The target is ribonuclease VapC from Actinomycetota, possibly a single domain of the protein. Its site is a largely helical surface where nonpolar side chains lie among charged ones.

Target sequence: MARLILDTGVLVAGVRGSGPLGALARTDDVGLPAIAVAEYLAGTLLDADPGRSAAQRAFLDEILQVVPVLDYDEGVAEHHAALLAHTRRSGEACGAHDLIIAATARSADRTIVTTDARAGFGELPGVEVRVVRP

The starting design is a 64-residue minibinder: MSERQRERRDEILAEFAVRMRSISDKYDRVAARPPGEDTDRALAEIMAEYLEANRDKNARLARI

Predicted starting complex, target first:
């Protein structure tokens, strides 16, 4: 049983009937960062098809019944500051969103699961990443 | 959770997403600046903005 944290892409793949979310939620300790849940929801509101938007929100509601949401709290902020200091010393860019997810993962001692092999998690200290197909 | 509560939760989370994106846009602009005490102070203030956004979101969720 692995301790995992999922990015928005894994959640999006799950609603489309693909990716590893269902299997991982059955076999592993899976969490969602609050920002990923929020971005998913914001995306559903931009969907012009009301039936598809409603289905997307119903899917999220089902997931939230069994998957904890990991907040951006003071502990995450401390890890966020440390990772930011690292990226500024190294010169390696990491997008704001990815750095928040990495900080959340590090604070919770969880491995990031992503569908994007090009995600900017790079050589962040104390951050583990598992890339999965969508 | 009732349908009304679920709709209120989703509204709160969508507004949270907008606020977080706005803070992250500011973060990207500040992080592109040269290293220095002023830049470090601005980044620290942005960290406080993320924390406040999270606290506000949770306070609102507690009232649904």
């Amino acid at each position: 049983m692995a301790r995992l944290i999922l990015d928005t892409g894994v959640l999006v793949a799950g609603v489309r009937g693909s990716g590893p979310l269902g299997a991982l939620a059955r076999t592993d300790d899976v969490g969602l960062p609050a920002i990923a849940v929020a971005e998913y929801l914001a995306g559903t509101l931009l969907d012009a098809d009301p039936g598809r938007s409603a289905a997307q929100r119903a899917f999220l509601d089902e997931i939230l019944q069994v998957v904890p949401v990991l907040d951006y709290d003071e502990g995450v902020a401390e890890h966020h500051a440390a990772l930011l200091a690292h990226t500024r010393r190294s010169g390696e860019a990491c997008g704001a969103h990815d750095l928040i997810i990495a900080a959340t993962a590090r604070s919770a001692d969880r491995t990031i699961v992503t569908t994007d092999a090009r995600a900017g998690f790079g050589e962040l200290p104390g951050v583990e990443v598992r890339v999965v197909r969508p | 959770m009732s349908e009304r509560q679920r709709e209120r939760r989703d509204e709160i989370l969508a507004e949270f997403a907008v606020r977080m994106r706005s803070i992250s846009d500011k973060y990207d602009r500040v992080a592109a600046r040269p290293p220095g005490e002023d830049t470090d102070r601005a980044l620290a203030e942005i960290m406080a903005e993320y924390l406040e956004a999270n606290r506000d979101k949770n306070a609102r969720l507690a009232r649904i």

All structures and binding outcomes here are computational estimates, not measurements. The binder's first helix runs along target D61, L41, A38, I35 and A96, and its second along target R88, L84, H80 and the stretch from D71 to E74. Swaps are always in the binder. Each design is compared with the template, the best design so far.

With D10L and M47S, predicted binding is unchanged. Binder residue 10 shifts from target L41 to R57, and the short serine gives up methionine's packing on target H80 and L84. Binder R9 gains contact with target L64, which may offset some of the loss.

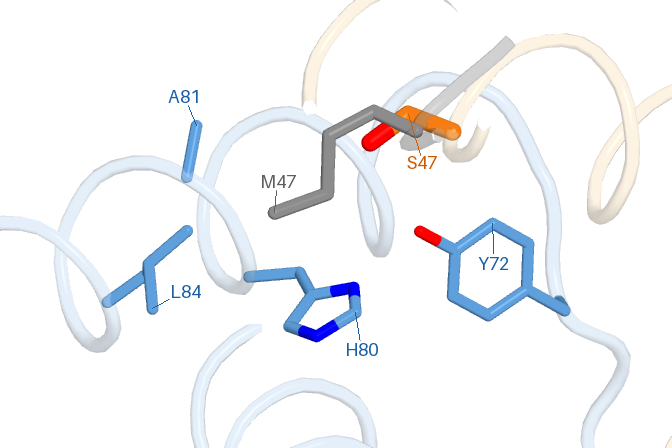
M47S near target Y72, H80, A81 and L84, with the old side chain gray, the new one orange and target residues blue. These views use one predicted model apiece and draw its polar contacts as dashes; the description keeps to bonds found in a majority of the models.

M47L with N54H is predicted to improve binding. Leucine keeps methionine's contacts with target H80 and L84 and adds A81. Histidine stays against target Y72 but loses asparagine's hydrogen bond to that backbone and its packing on D71. A closer fit of the branched leucine may explain the gain, though neither swap is isolated. Both enter the template.

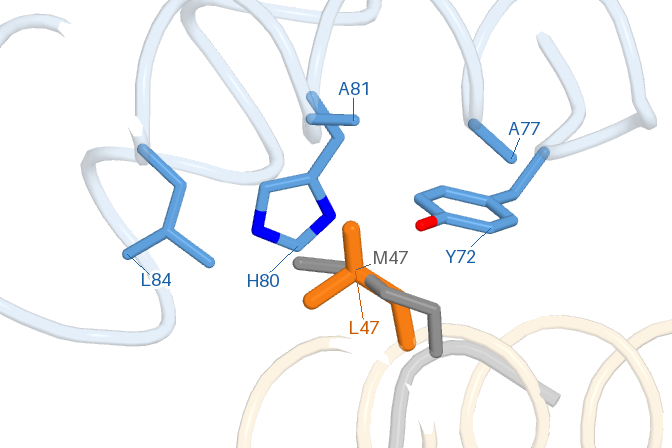
M47L beside target H80, A81 and L84.

D10R, S24N and D40P are predicted to be strongly deleterious. No reliable pose emerges, so new contacts cannot be assigned. In the template, binder D10 rests on target L41, S24 hydrogen-bonds to target H97, and D40 pairs with target R88. Proline removes that charge and could also distort the second helix.

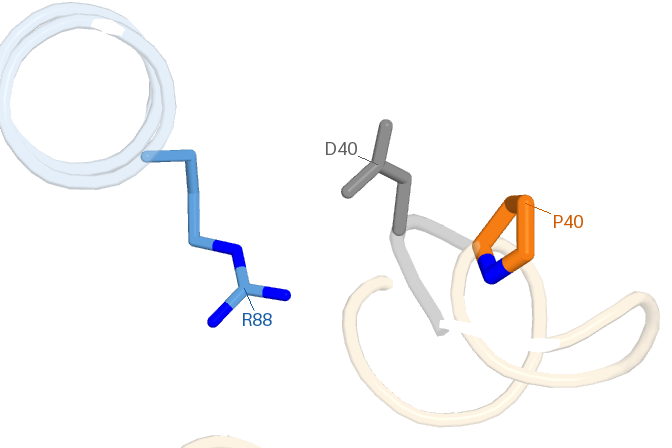
D40P and target R88, with the variant overlaid on the template's pose.

A17S with L51Q reduces predicted binding. Serine touches target A38 as alanine did. Glutamine keeps target Y72 but trades D73 and E74 for A77, and binder R55 loses its salt bridge to target E74. Both swaps put polar groups at packing positions, where shedding water may be costly.

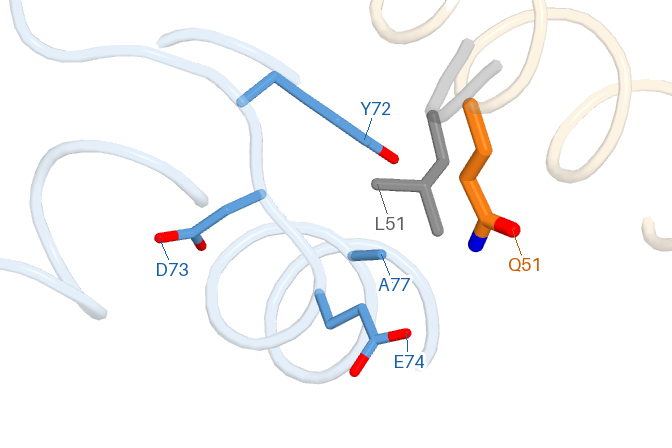
L51Q among target Y72, D73, E74 and A77.

Predicted binding falls sharply with D40Y and L47N. Tyrosine cannot replace the salt bridge to target R88 and finds no stable partner. Asparagine hydrogen-bonds to target H80 but leaves A81 and L84, so the new bond apparently does not repay the combined losses.

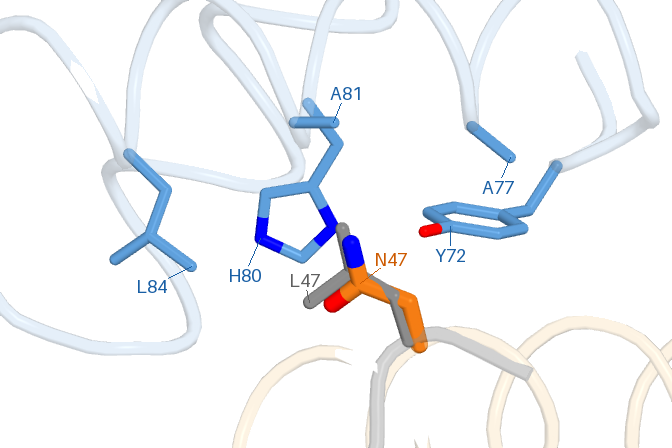
L47N beside target H80, A81 and L84.

P35W and R55L are predicted to impair binding severely. Tryptophan in the binder's loop lies against target R88, which proline only grazed, but leucine abandons the salt bridge to target E74. Binder S24 also leaves target H97, and L43 leaves target L84, suggesting a disturbance beyond the swapped positions.

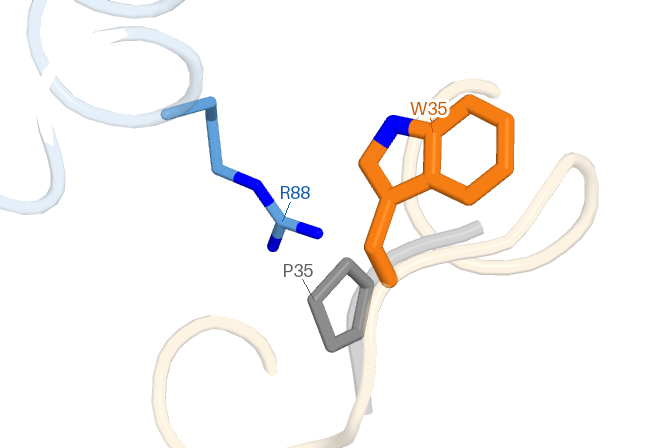
P35W beside target R88.

R9L with L13I is predicted to be neutral. Residue 9 loses its salt bridge to target D61, while isoleucine keeps target L41 and adds A38. Binder R6 still pairs with that aspartate, which may make a second arginine dispensable.

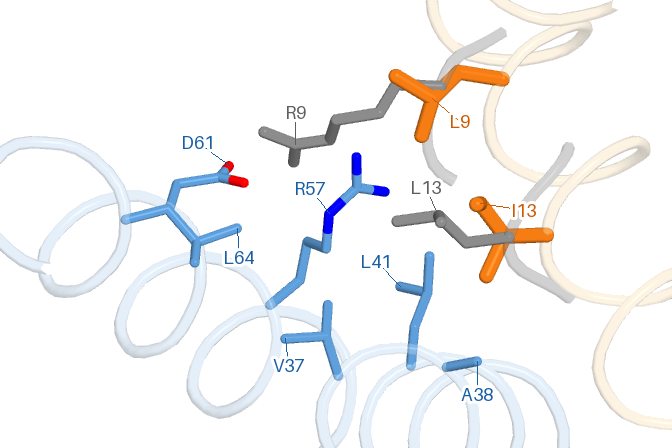
L13I and R9L near target A38, L41, R57 and D61.

With S24M and L51V, predicted binding is improved. Methionine gives up serine's hydrogen bond to target H97 but packs against I35, A96, H97 and I100, and binder D28 gains a hydrogen bond to the target A96 backbone. Valine preserves leucine's contacts with target Y72, D73 and E74. Filling the mostly nonpolar patch around residue 24 is the likelier benefit, and both swaps are carried forward.

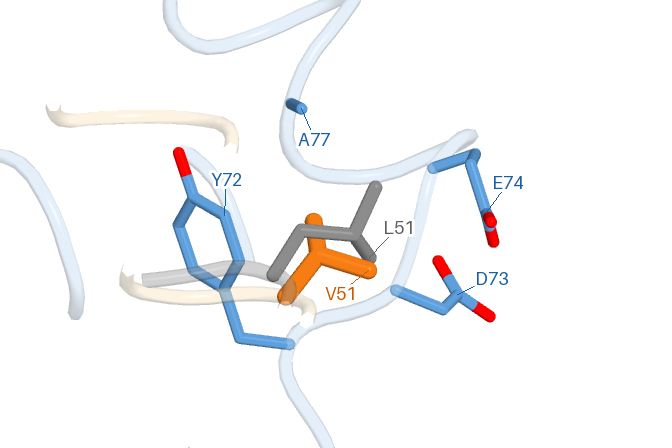
L51V among target Y72, D73, E74 and A77.

R6K, A31G and L47W greatly reduce predicted binding. Lysine fails to keep arginine's salt bridge to target D61, while glycine, like alanine, only brushes target R88. Tryptophan adds target A77 and L84 to leucine's contacts, but binder L43 loses target L84. The large ring may crowd its neighbors, and glycine may loosen the helix.

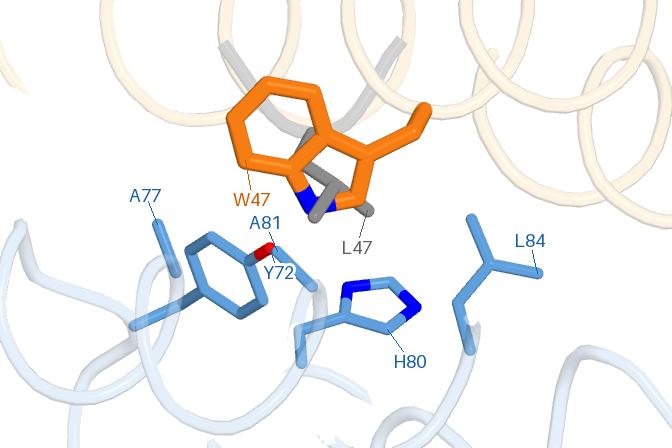
L47W beside target A77, H80, A81 and L84.

E7D, R9M and D10T leave predicted binding unchanged. Binder D7 takes over a salt bridge to target R57 that D10 makes in this template, and threonine adds target L45 to the contact with L41. Residue 9 again gives up target D61 at no evident net cost.

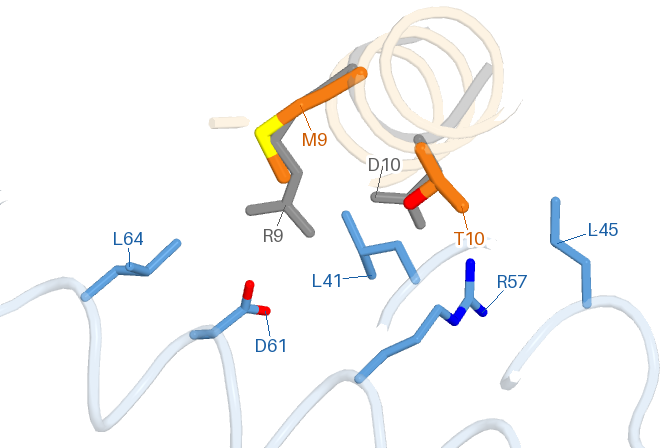
D10T and R9M near target L41, L45, R57 and D61.

The combination of F16I, H54L and K57Y is predicted to be highly deleterious. Isoleucine loses the phenyl ring's packing on target A34 and A38, probably for lack of reach. Leucine keeps target Y72 but not D71, and tyrosine forfeits lysine's salt bridge to that same aspartate. Both helices thus lose contacts.

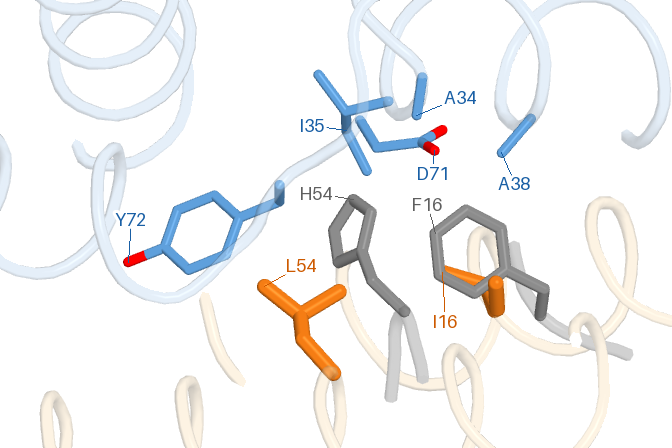
H54L and F16I with target A34, A38, D71 and Y72.

Y27H, A48R and Y50I are predicted to be beneficial. Histidine keeps target A96, loses L99 and forms a hydrogen bond to H80. Isoleucine retains target Y72 and I100 but withdraws from H80, and residue 48 has no lasting target contact before or after. Replacing both tyrosines with smaller side chains may let the helices settle around target H80. Binder D40 loses target R88, which instead hydrogen-bonds to the backbone of binder R33. All three swaps join the template.

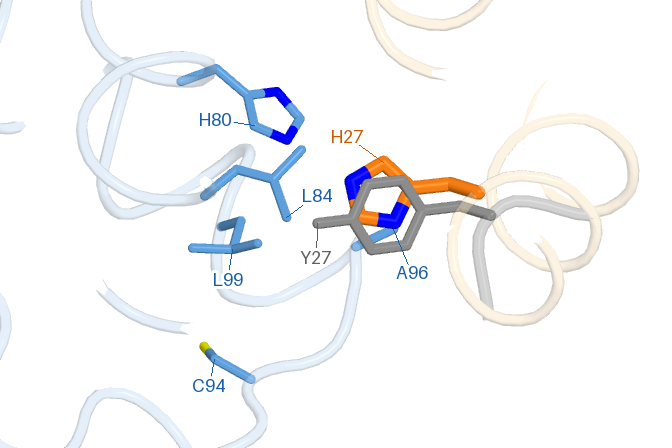
Y27H near target H80, L84, A96 and L99.

H27Y, L47T and H54V cause a large drop in predicted binding. Tyrosine still hydrogen-bonds to target H80, so that bond alone does not secure the fit. Threonine moves from target H80 and A81 to Y72, and valine keeps target D71 but loses Y72. These shorter side chains may support the second helix less well.

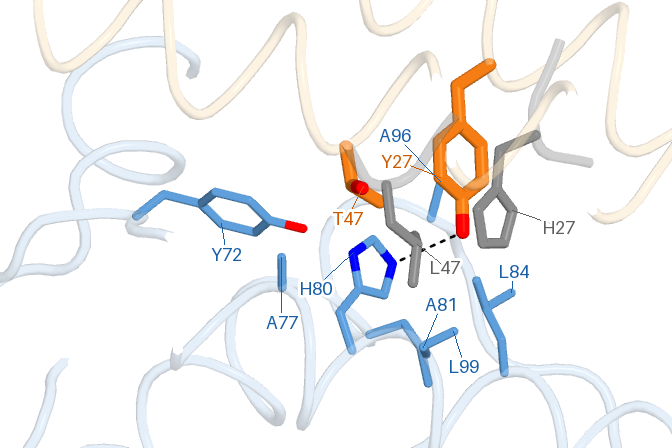
H27Y and L47T near target Y72, H80, A81 and A96.

For L43T with K57R, the predicted effect on binding is neutral. Threonine retains only a glancing contact with target L84, where leucine packed on both L84 and R88. The new arginine lies against target A34 instead of pairing with D71. The contacts do not explain why these losses are tolerated.

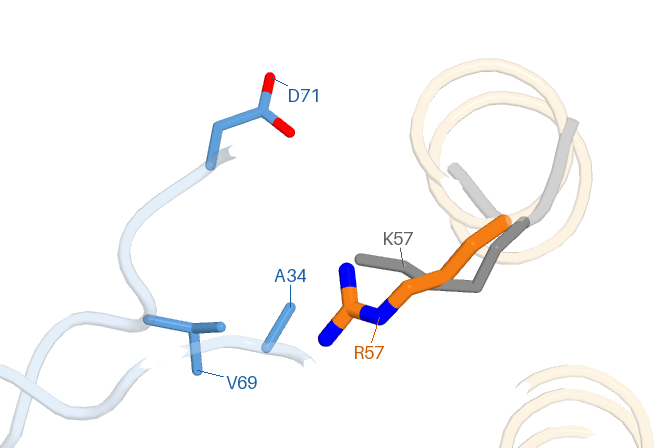
K57R near target A34, V69 and D71.

Predicted binding is also unchanged by A14G, A32M and R33F. The alanines had only marginal contact with target L45 and R88, respectively, and their replacements have no persistent partner. Phenylalanine preserves the hydrogen bond from residue 33 to target R88, as expected for a bond made by the binder's backbone.

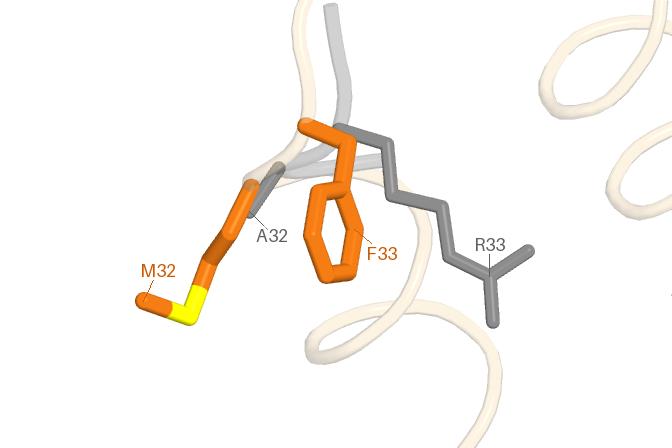
R33F and A32M, with no target residue near enough to draw.

H27F, D28L and L47K are predicted to impair binding strongly. Phenylalanine adds packing on target L84 but cannot hydrogen-bond to H80, and leucine cannot keep aspartate's bond to the target A96 backbone. Lysine reaches target A77, H80 and A81, bringing a charge to a mostly nonpolar surface. Any of these changes could contribute.

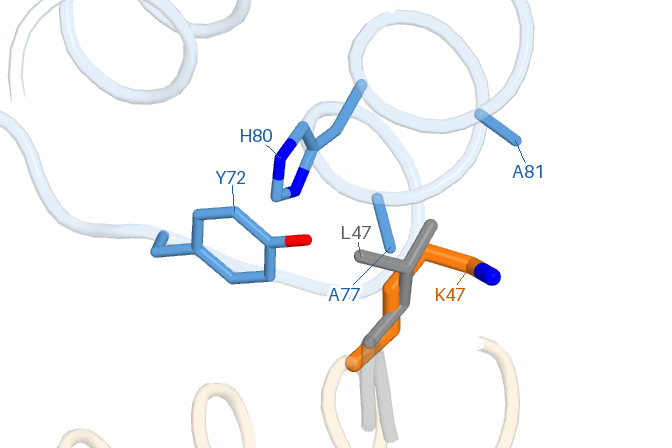
L47K beside target Y72, A77, H80 and A81.

L13S with A31V is predicted to be neutral. Serine still touches target L41, suggesting that residue 13 need not be large. Binder residues 31 and 33 lose their backbone hydrogen bonds to target R88, but binder D40 regains its salt bridge there, possibly compensating.

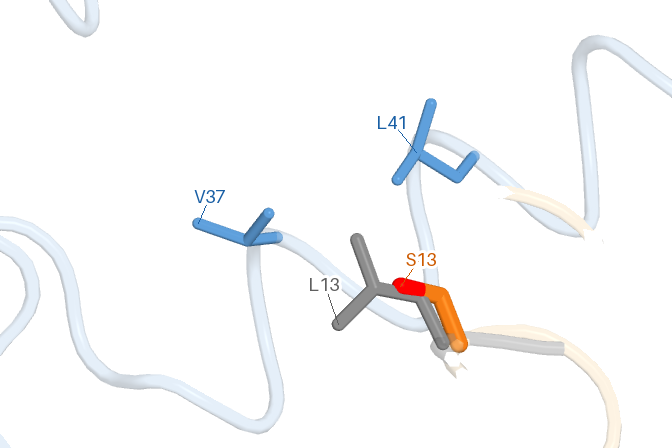
L13S near target V37 and L41.

With R9V, I50A and K57I, predicted binding is much reduced. The salt bridges from these positions to target D61 and D71 disappear, and alanine is too short to keep isoleucine's packing on target Y72 and I100. Because each bridge was lost in a neutral design, the space left at residue 50 is the likeliest cause, though the losses may add up.

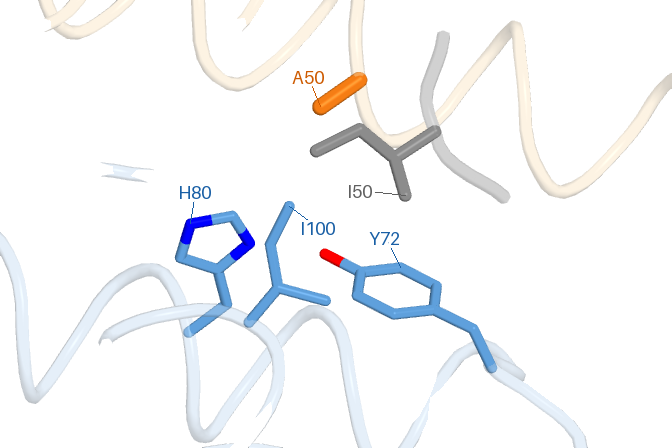
I50A near target Y72, H80 and I100.

The best design overall carries S24M, Y27H, M47L, A48R, Y50I, L51V and N54H. Its modelled interface is confident, and its predicted binding is greatly improved over the start.

Final sequence: MSERQRERRDEILAEFAVRMRSIMDKHDRVAARPPGEDTDRALAEILREIVEAHRDKNARLARI

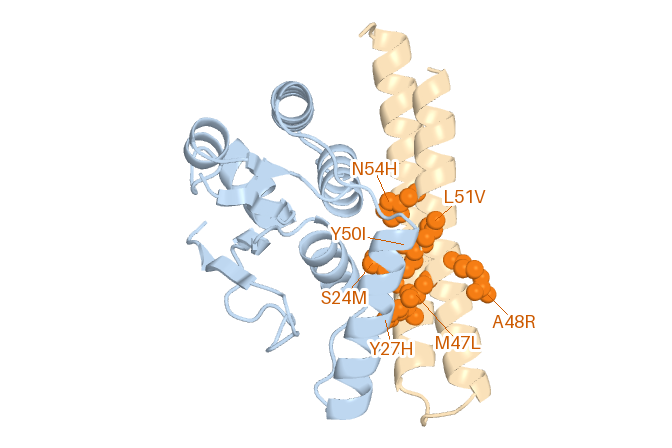
The final complex, with the target pale blue, the binder pale orange and side chains that differ from the start as orange spheres.

For this target, the predictions favor a core of medium-sized nonpolar side chains. Binder M24 covers target A96, H97 and I100, L47 meets target H80 and A81, I50 meets target Y72 and I100, and V51 lies along target Y72 to E74. Binder F16 supplies an aromatic ring against target A34 and A38. Around this core, the favored polar groups are binder H27 at target H80, D28 at the target A96 backbone, H54 at target D71 and Y72, and R6 and R55 at target D61 and E74. Binder positions 9, 13, 14 and 31 to 33 appear more permissive.

The predictions argue against alanine at binder position 50, glutamine at 51, proline at 40, and aliphatic replacements at 16 or 54. They also disfavor asparagine, threonine, lysine or tryptophan in place of L47, although serine there is tolerated in the starting background. Every design combines swaps, so these preferences for individual positions remain inferences.